Engineer: The target is DNA gyrase inhibitor 2 from Dickeya dadantii: MTLRFDVAPPKKVHCLRVIGPYYQSVPDGFQKLMAWSQEQQLPWTETLAFYWDDPSETEQDQLRADVALVLPEGTAIGENTLGVREETVPGGLFAVLHTIVSNGEFAKAWNELYDLIAQNGYKPARGICFESYLCDGSSGNWEIEIWQSVDPNDGAQ

The starting design is a 94-residue minibinder: MSKFKLSEEAKEKIIKRLEKAGIVMSEEFLELLKKYSEEEVNGVEAAIELFKQLKKLIKENSGGDEEKEEELYWVLFQGFFIFMEAMQEQQRRQ

Structure prediction before any mutation:
């Protein structure tokens, strides 16, 4: 597990909104989005998930997320009948945790990221957070990066 | 697009991942993978059908237990990613 801080440029993504329990809606959404991308012959270089609601505060059937693909720059976009949107993720300073997730314990990885952000003199910024899926899962674990926009703490020295 | 034929390597990765999670694979699912490894198929249609069969396996292996279903759904997602990566790799080599 490795923490880093990156200043990243804006990132164009093609995303699909999903609603429901995340463990169902996110994989179901990726199936639809990837089928759409394959149908258009649009290869992807990154797979991202954005989570907009906290499961402890929002009913399972109302949880909102976006599943997203990053396509190569200059990729031509075909007709869009699925409701896929093109959005730009703002650039800026991010805390990035590269980690391995076992048994679907993604919440644990996020909690660890937030602890590390605080320990390193930063705080979560209002803005963007997402998961990036890096491996094919053949090891039985998810290799991921977790990205959170951050600001320096006042008086962090 | 496109014609796609599942490599034996990718087929084995999917099977091993599901076995490691304790999933008992149905004859229907194994026949589907065999078909995809022996014939050229439409990749998009194959991905859709594979995902449906993975969901059926999860339901069969969870026995209606929601906690087990959630755990196994992440395994389904990994199996699907293995399949899609194999398809993307084949496209890059064409």
């Amino acid at each position: 597990m490795t923490l880093r801080f990156d200043v990243a440029p804006p990132k164009k993504v093609h995303c699909l909104r999903v609603i429901g329990p995340y463990y169902q809606s996110v994989p179901d959404g990726f199936q639809k989005l990837m089928a759409w991308s394959q149908e258009q012959q649009l290869p992807w270089t990154e797979t991202l998930a954005f989570y907009w609601d906290d499961p402890s505060e929002t009913e399972q059937d109302q949880l909102r997320a976006d599943v997203a693909l990053v396509l190569p720059e200059g990729t031509a976009i075909g007709e869009n009948t699925l409701g896929v949107r093109e959005e730009t993720v703002p650039g800026g300073l991010f805390a990035v945790l590269h980690t391995i997730v076992s048994n679907g314990e993604f919440a644990k990885a996020w909690n660890e990221l937030y602890d590390l952000i605080a320990q390193n003199g930063y705080k979560p910024a209002r803005g963007i957070c997402f998961e990036s899926y890096l491996c094919d899962g053949s090891s039985g674990n998810w290799e991921i990066e977790i990205w959170q926009s951050v600001d320096p703490n006042d008086g962090a020295q | 697009m496109s014609k796609f034929k599942l490599s034996e390597e990718a087929k084995e990765k999917i099977i091993k991942r599901l076995e490691k999670a304790g999933i008992v694979m149905s004859e229907e699912f194994l026949e589907l993978l065999k078909k995809y490894s022996e014939e050229e198929v439409n990749g998009v249609e194959a991905a859709i059908e594979l995902f449906k069969q993975l969901k059926k396996l999860i339901k069969e292996n969870s026995g209606g237990d929601e906690e087990k279903e959630e755990e196994l759904y992440w395994v389904l997602f990994q199996g699907f990613f293995i399949f899609m990566e194999a398809m993307q790799e084949q496209q890059r080599r064409q």

How does it sit?

Analyst: All structures and outcomes here are computed, not measured. The binder's fourth helix lays Trp74, Phe77, Phe81 and Met84 along a hydrophobic surface that includes target Tyr23, Phe30, Met34, Trp44 and Trp142. From the third helix, Phe51 and Lys55 meet target Asp28, while Arg17 reaches from the first helix to target Gly140.

Engineer: The first binder mutant has Ser2 to Phe, Val44 to Ser and Met84 to Ile. Is binding up, down or flat?

Analyst: Down, by prediction, so the starting design remains the running best. Phe2, in a loop, rests against target Gln41, and third-helix Ser44 hydrogen-bonds to the backbone of target Ala35. Ile84 keeps target Met34 and Trp44 but loses Gln38. A branched side chain may fit poorly there, though no single change can be blamed.

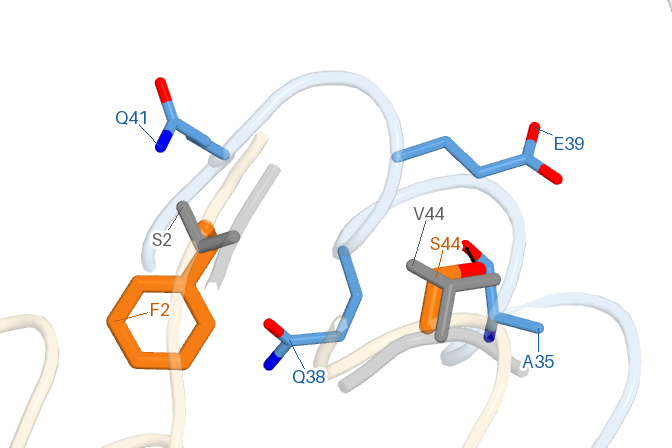
Binder Val44 to Ser and Ser2 to Phe beside target Ala35, Gln38, Glu39 and Gln41, with old side chains gray, new ones orange and target residues blue. The close-ups each come from a single predicted structure, whose polar contacts are dashed; the text follows the consensus of the predictions, so the two can differ.

Engineer: How do Phe77 to Trp and Phe81 to Met change affinity?

Analyst: They are predicted to leave it about unchanged, and neither is kept. Trp77 adds target Tyr133 to the contacts phenylalanine made, while Met81 gives up target Thr47 and Tyr133. The larger ring may compensate for the lost one.

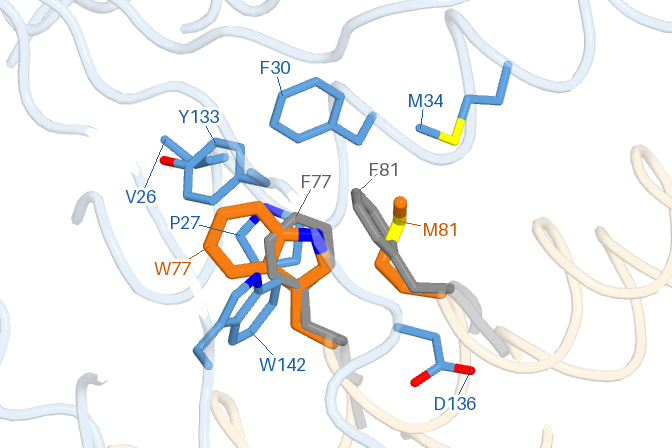
Binder Phe77 to Trp and Phe81 to Met near target Phe30, Met34, Tyr133 and Trp142.

Engineer: Will the target be bound less tightly after Tyr73 to Val and Met87 to Asn?

Analyst: No, about equally tightly in the prediction, so the running best stands. In the fourth helix, Val73 retains target Tyr23 but loses Gln24, Pro27 and the hydrogen bond to Asp28. Further along, Asn87 forms a hydrogen bond to target Gln38 as binder Gln91 loses its own. The tyrosine's reach seems dispensable in this combination.

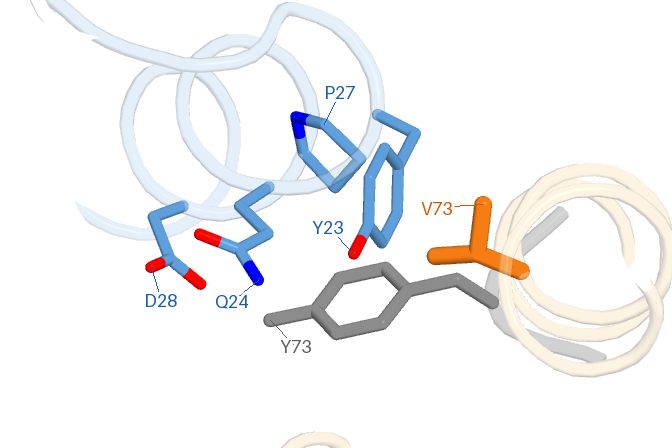
Binder Tyr73 to Val beside target Tyr23, Gln24, Pro27 and Asp28.

Engineer: Up, down or flat after Met87 to Trp?

Analyst: Predicted binding is flat, and methionine stays. Either side chain lies against target Gln38, so the extra bulk finds no new partner.

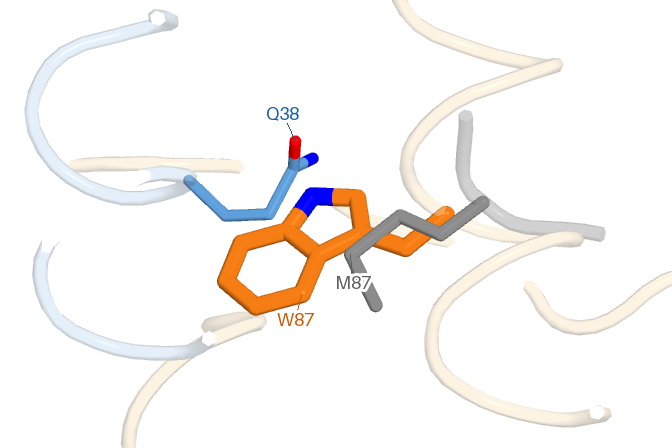
Binder Met87 to Trp next to target Gln38.

Engineer: What do Phe51 to Tyr and Gln88 to Asn do to affinity?

Analyst: They raise predicted affinity slightly, and this mutant becomes the running best. Tyr51 keeps the ring against target Pro27, Asp28 and Gln31, adding hydrogen bonds to Asp28's side chain and backbone. Late in the fourth helix, the shorter Asn88 preserves the bond to target Trp44's backbone, drops the one to Gln38 and meets Pro43. Binder Gln91 and Arg92 also reach that proline. Either change could be responsible.

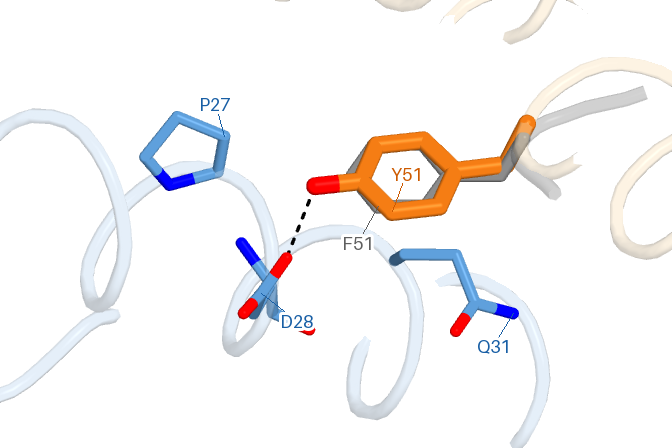
Binder Phe51 to Tyr with target Pro27, Asp28 and Gln31.

Engineer: Is the target held less tightly after Ser2 to Val, Phe77 to Met and Glu85 to Phe?

Analyst: No, slightly more tightly as modelled, and all three carry forward. Val2 only grazes target Gln38 and Glu39. Flexible Met77 fills the same site as phenylalanine, among target Val26, Pro27, Phe30, Tyr133 and Trp142. On the fourth helix, Phe85 trades glutamate's hydrogen bond to target Trp44 for contact with Trp44, Thr47, Cys135 and Asp136. Covering that patch plausibly helps, but this mutant doesn't isolate it.

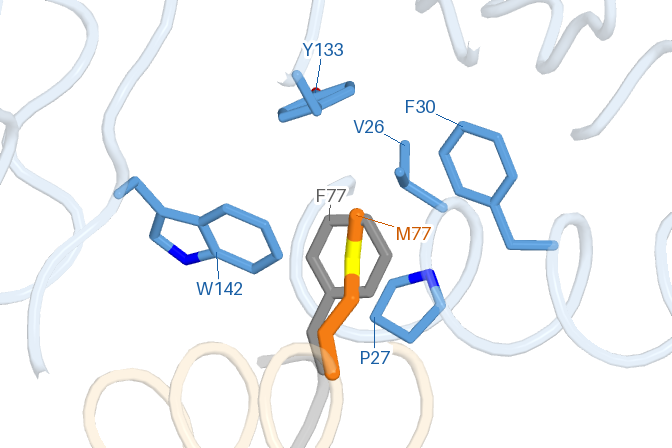
Binder Phe77 to Met among target Val26, Pro27, Phe30, Tyr133 and Trp142.

Engineer: Is binding up, down or flat with Arg17 to Leu and Glu70 to Gln?

Analyst: Flat, as computed, so neither is adopted. Leu17 still touches target Gly140, but its side chain cannot make arginine's hydrogen bond to that backbone. Early in the fourth helix, Gln70 meets target Tyr23 as glutamate did, suggesting this contact needs no charge.

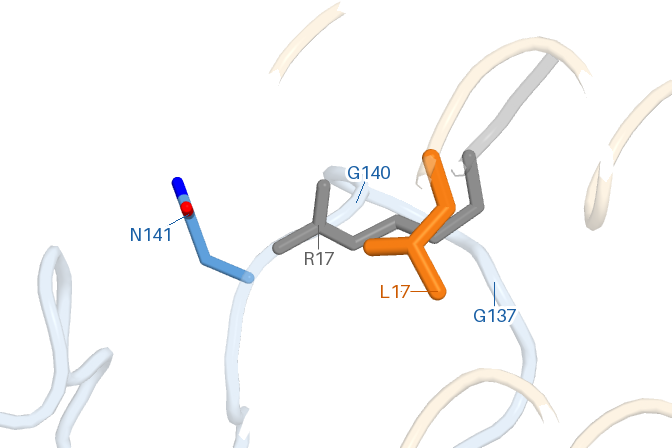
Binder Arg17 to Leu near target Gly137, Gly140 and Asn141.

Engineer: How does Val44 to Thr affect affinity?

Analyst: Expected affinity is about the same, and valine stays. Threonine gains a hydrogen bond to target Glu39's backbone but loses contact with Gln38, perhaps an even trade.

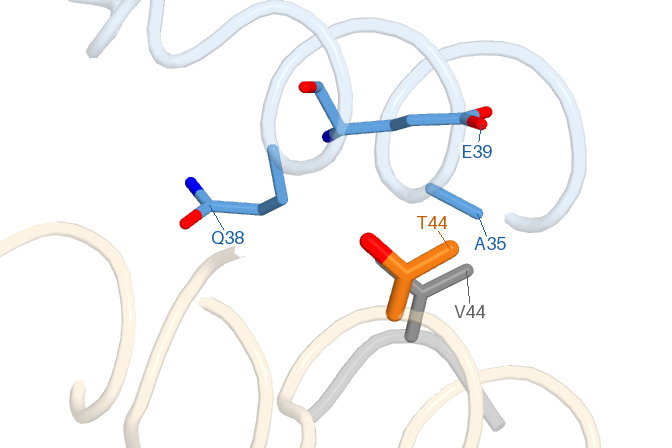
Binder Val44 to Thr beside target Ala35, Gln38 and Glu39.

Engineer: Will binding be less tight after Tyr51 to Asn, Phe80 to Lys and Met84 to Trp?

Analyst: Yes, far less tight by prediction, and the mutant is dropped. Asn51 keeps target Gln31 but loses Pro27 and Asp28. Fourth-helix Lys80 still meets target Gln31 and bonds to Pro27's backbone, while Trp84 spreads beyond target Met34 and Trp44 to Gln31, Ala35 and Gln38. Lost aromatic packing, a partly buried charge or crowding could each outweigh those additions.

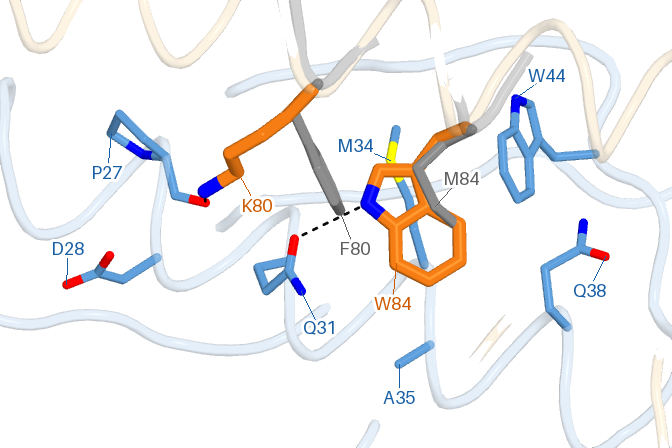
Binder Met84 to Trp and Phe80 to Lys near target Pro27, Gln31, Met34, Gln38 and Trp44.

Engineer: Tyr51 to Arg with Phe81 to Met: up, down or flat?

Analyst: Far down in the prediction, leaving the running best in place. Arg51 makes a salt bridge with target Asp28 but loses Pro27. Met81 holds only target Met34, where phenylalanine also reached Phe30, Tyr133, Asp136 and Trp142. Met81 was tolerated alongside binder Trp77, so losing the ring may cost more beside Met77, or the arginine may be at fault.

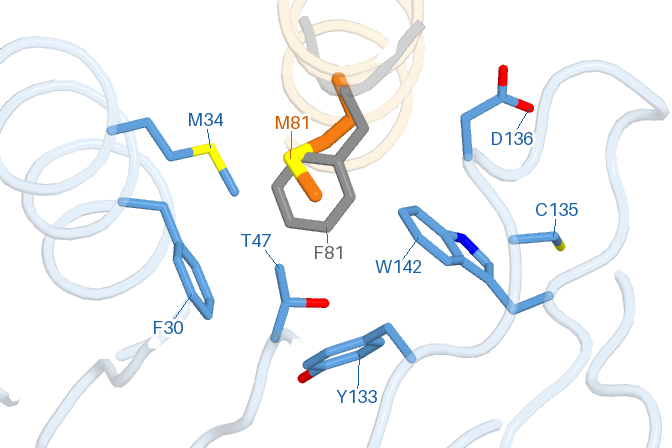
Binder Phe81 to Met among target Phe30, Met34, Tyr133, Asp136 and Trp142.

Engineer: How does Trp74 to Asn change affinity?

Analyst: It raises predicted affinity, giving a new running best. Tryptophan lay against target Tyr23, Gly104 and Phe106; asparagine gives those up and hydrogen-bonds to target Trp142. Binder Gln78 also gains a bond to target Gly140's backbone. This change comes alone, so it earns the credit. A small polar residue may let the helix settle better against that target loop.

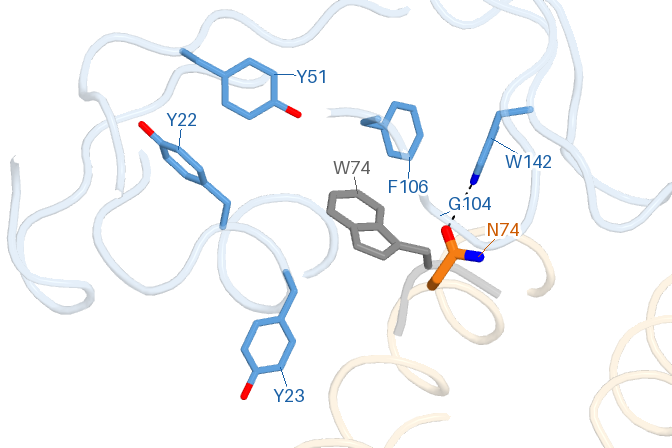
Binder Trp74 to Asn with target Tyr23, Gly104, Phe106 and Trp142.

Engineer: Will the target be bound less tightly after Glu70 to Met?

Analyst: No, about equally tightly as modelled, so glutamate remains. Methionine leans on target Tyr23 just as glutamate and glutamine do, suggesting little preference among these long side chains.

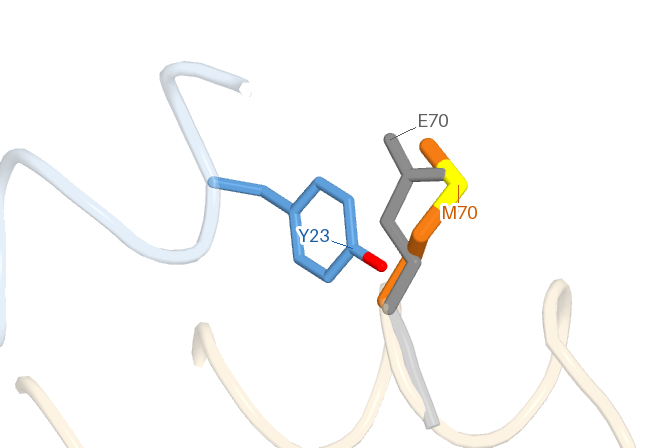
Binder Glu70 to Met next to target Tyr23.

Engineer: Up, down or flat after Tyr51 to Phe?

Analyst: Computed binding is flat, and tyrosine is retained. Phenylalanine loses the hydrogen bonds to target Asp28 but still covers Pro27, Asp28 and Gln31. The ring therefore seems to matter more than the hydroxyl. The earlier slight gain may owe more to binder Asn88, though the surrounding design now differs.

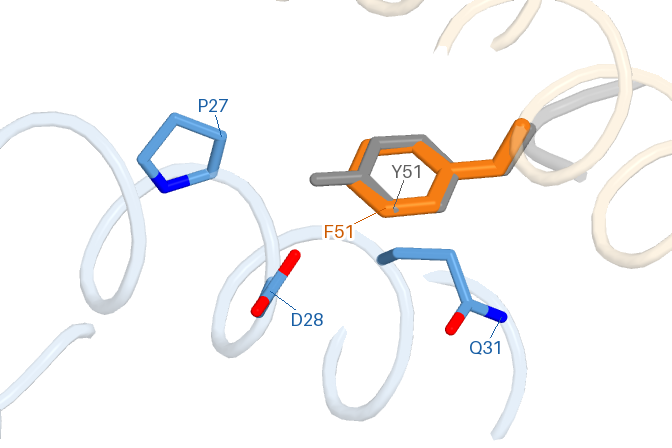
Binder Tyr51 to Phe with target Pro27, Asp28 and Gln31.

Engineer: What happens to affinity with Lys13 to Ser, Tyr73 to Ile and Phe81 to Tyr?

Analyst: It is predicted to fall sharply, and none is kept. In the running best, first-helix Lys13 forms a salt bridge with target Asp136, Tyr73 touches target Tyr23 and Gln24, and Phe81 occupies a largely hydrophobic site. The mutant cannot be placed reliably on the target, so no new contacts explain the result. Losing the salt bridge and burying a hydroxyl are only possibilities.

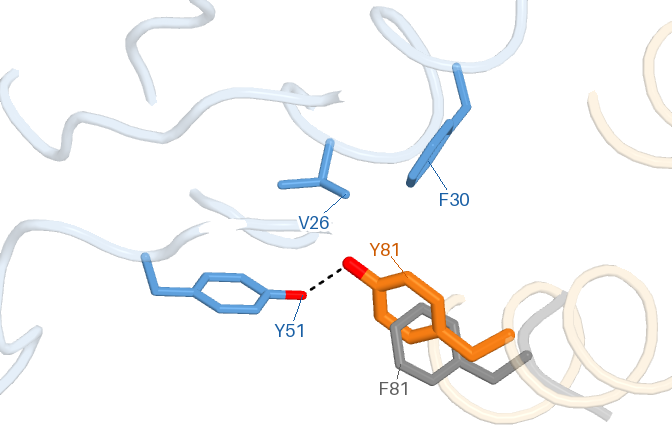
Binder Phe81 to Tyr, with the old binder laid onto the new pose, near target Val26, Phe30 and Tyr51.

Engineer: Which design is best overall?

Analyst: The one carrying Ser2 to Val, Phe51 to Tyr, Trp74 to Asn, Phe77 to Met, Glu85 to Phe and Gln88 to Asn. It is predicted to bind far better than the start, with a confidently modelled interface.

Its sequence is: MVKFKLSEEAKEKIIKRLEKAGIVMSEEFLELLKKYSEEEVNGVEAAIELYKQLKKLIKENSGGDEEKEEELYNVLMQGFFIFMFAMNEQQRRQ

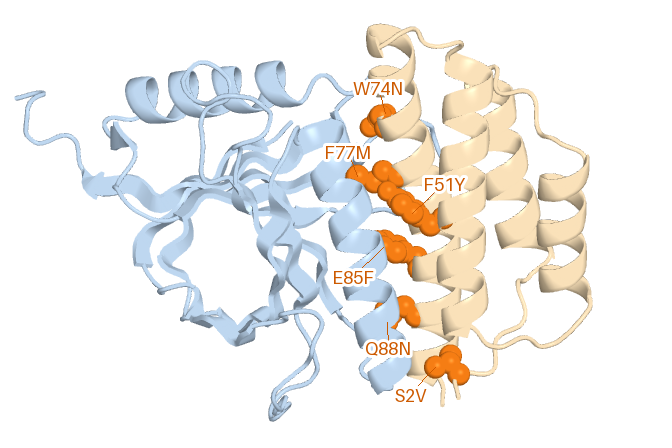
The whole final complex, with the target pale blue, the binder pale orange and side chains that differ from the start as orange spheres.

Engineer: What does this target want from a binder?

Analyst: The predictions favor a hydrophobic face on the fourth helix: Met77 and Phe81 against target Phe30, Tyr133 and Trp142, then Met84 and Phe85 around target Trp44. Polar side chains flank it, with Asn74 bonding to target Trp142, and Gln78 and Asn88 to the target backbone at Gly140 and Trp44. Of these, the preference for asparagine over tryptophan at 74 has the most direct support.

They also favor an aromatic ring at binder position 51. Lys13 and Lys55 pair with target Asp136 and Asp28, though neither bridge is tested alone, and binder positions 17, 70 and 87 tolerate the replacements tried. What they disfavor most are combinations that remove the ring at binder 51 while altering 80, 81 or 84, or that bring Tyr81 together with Ser13 and Ile73.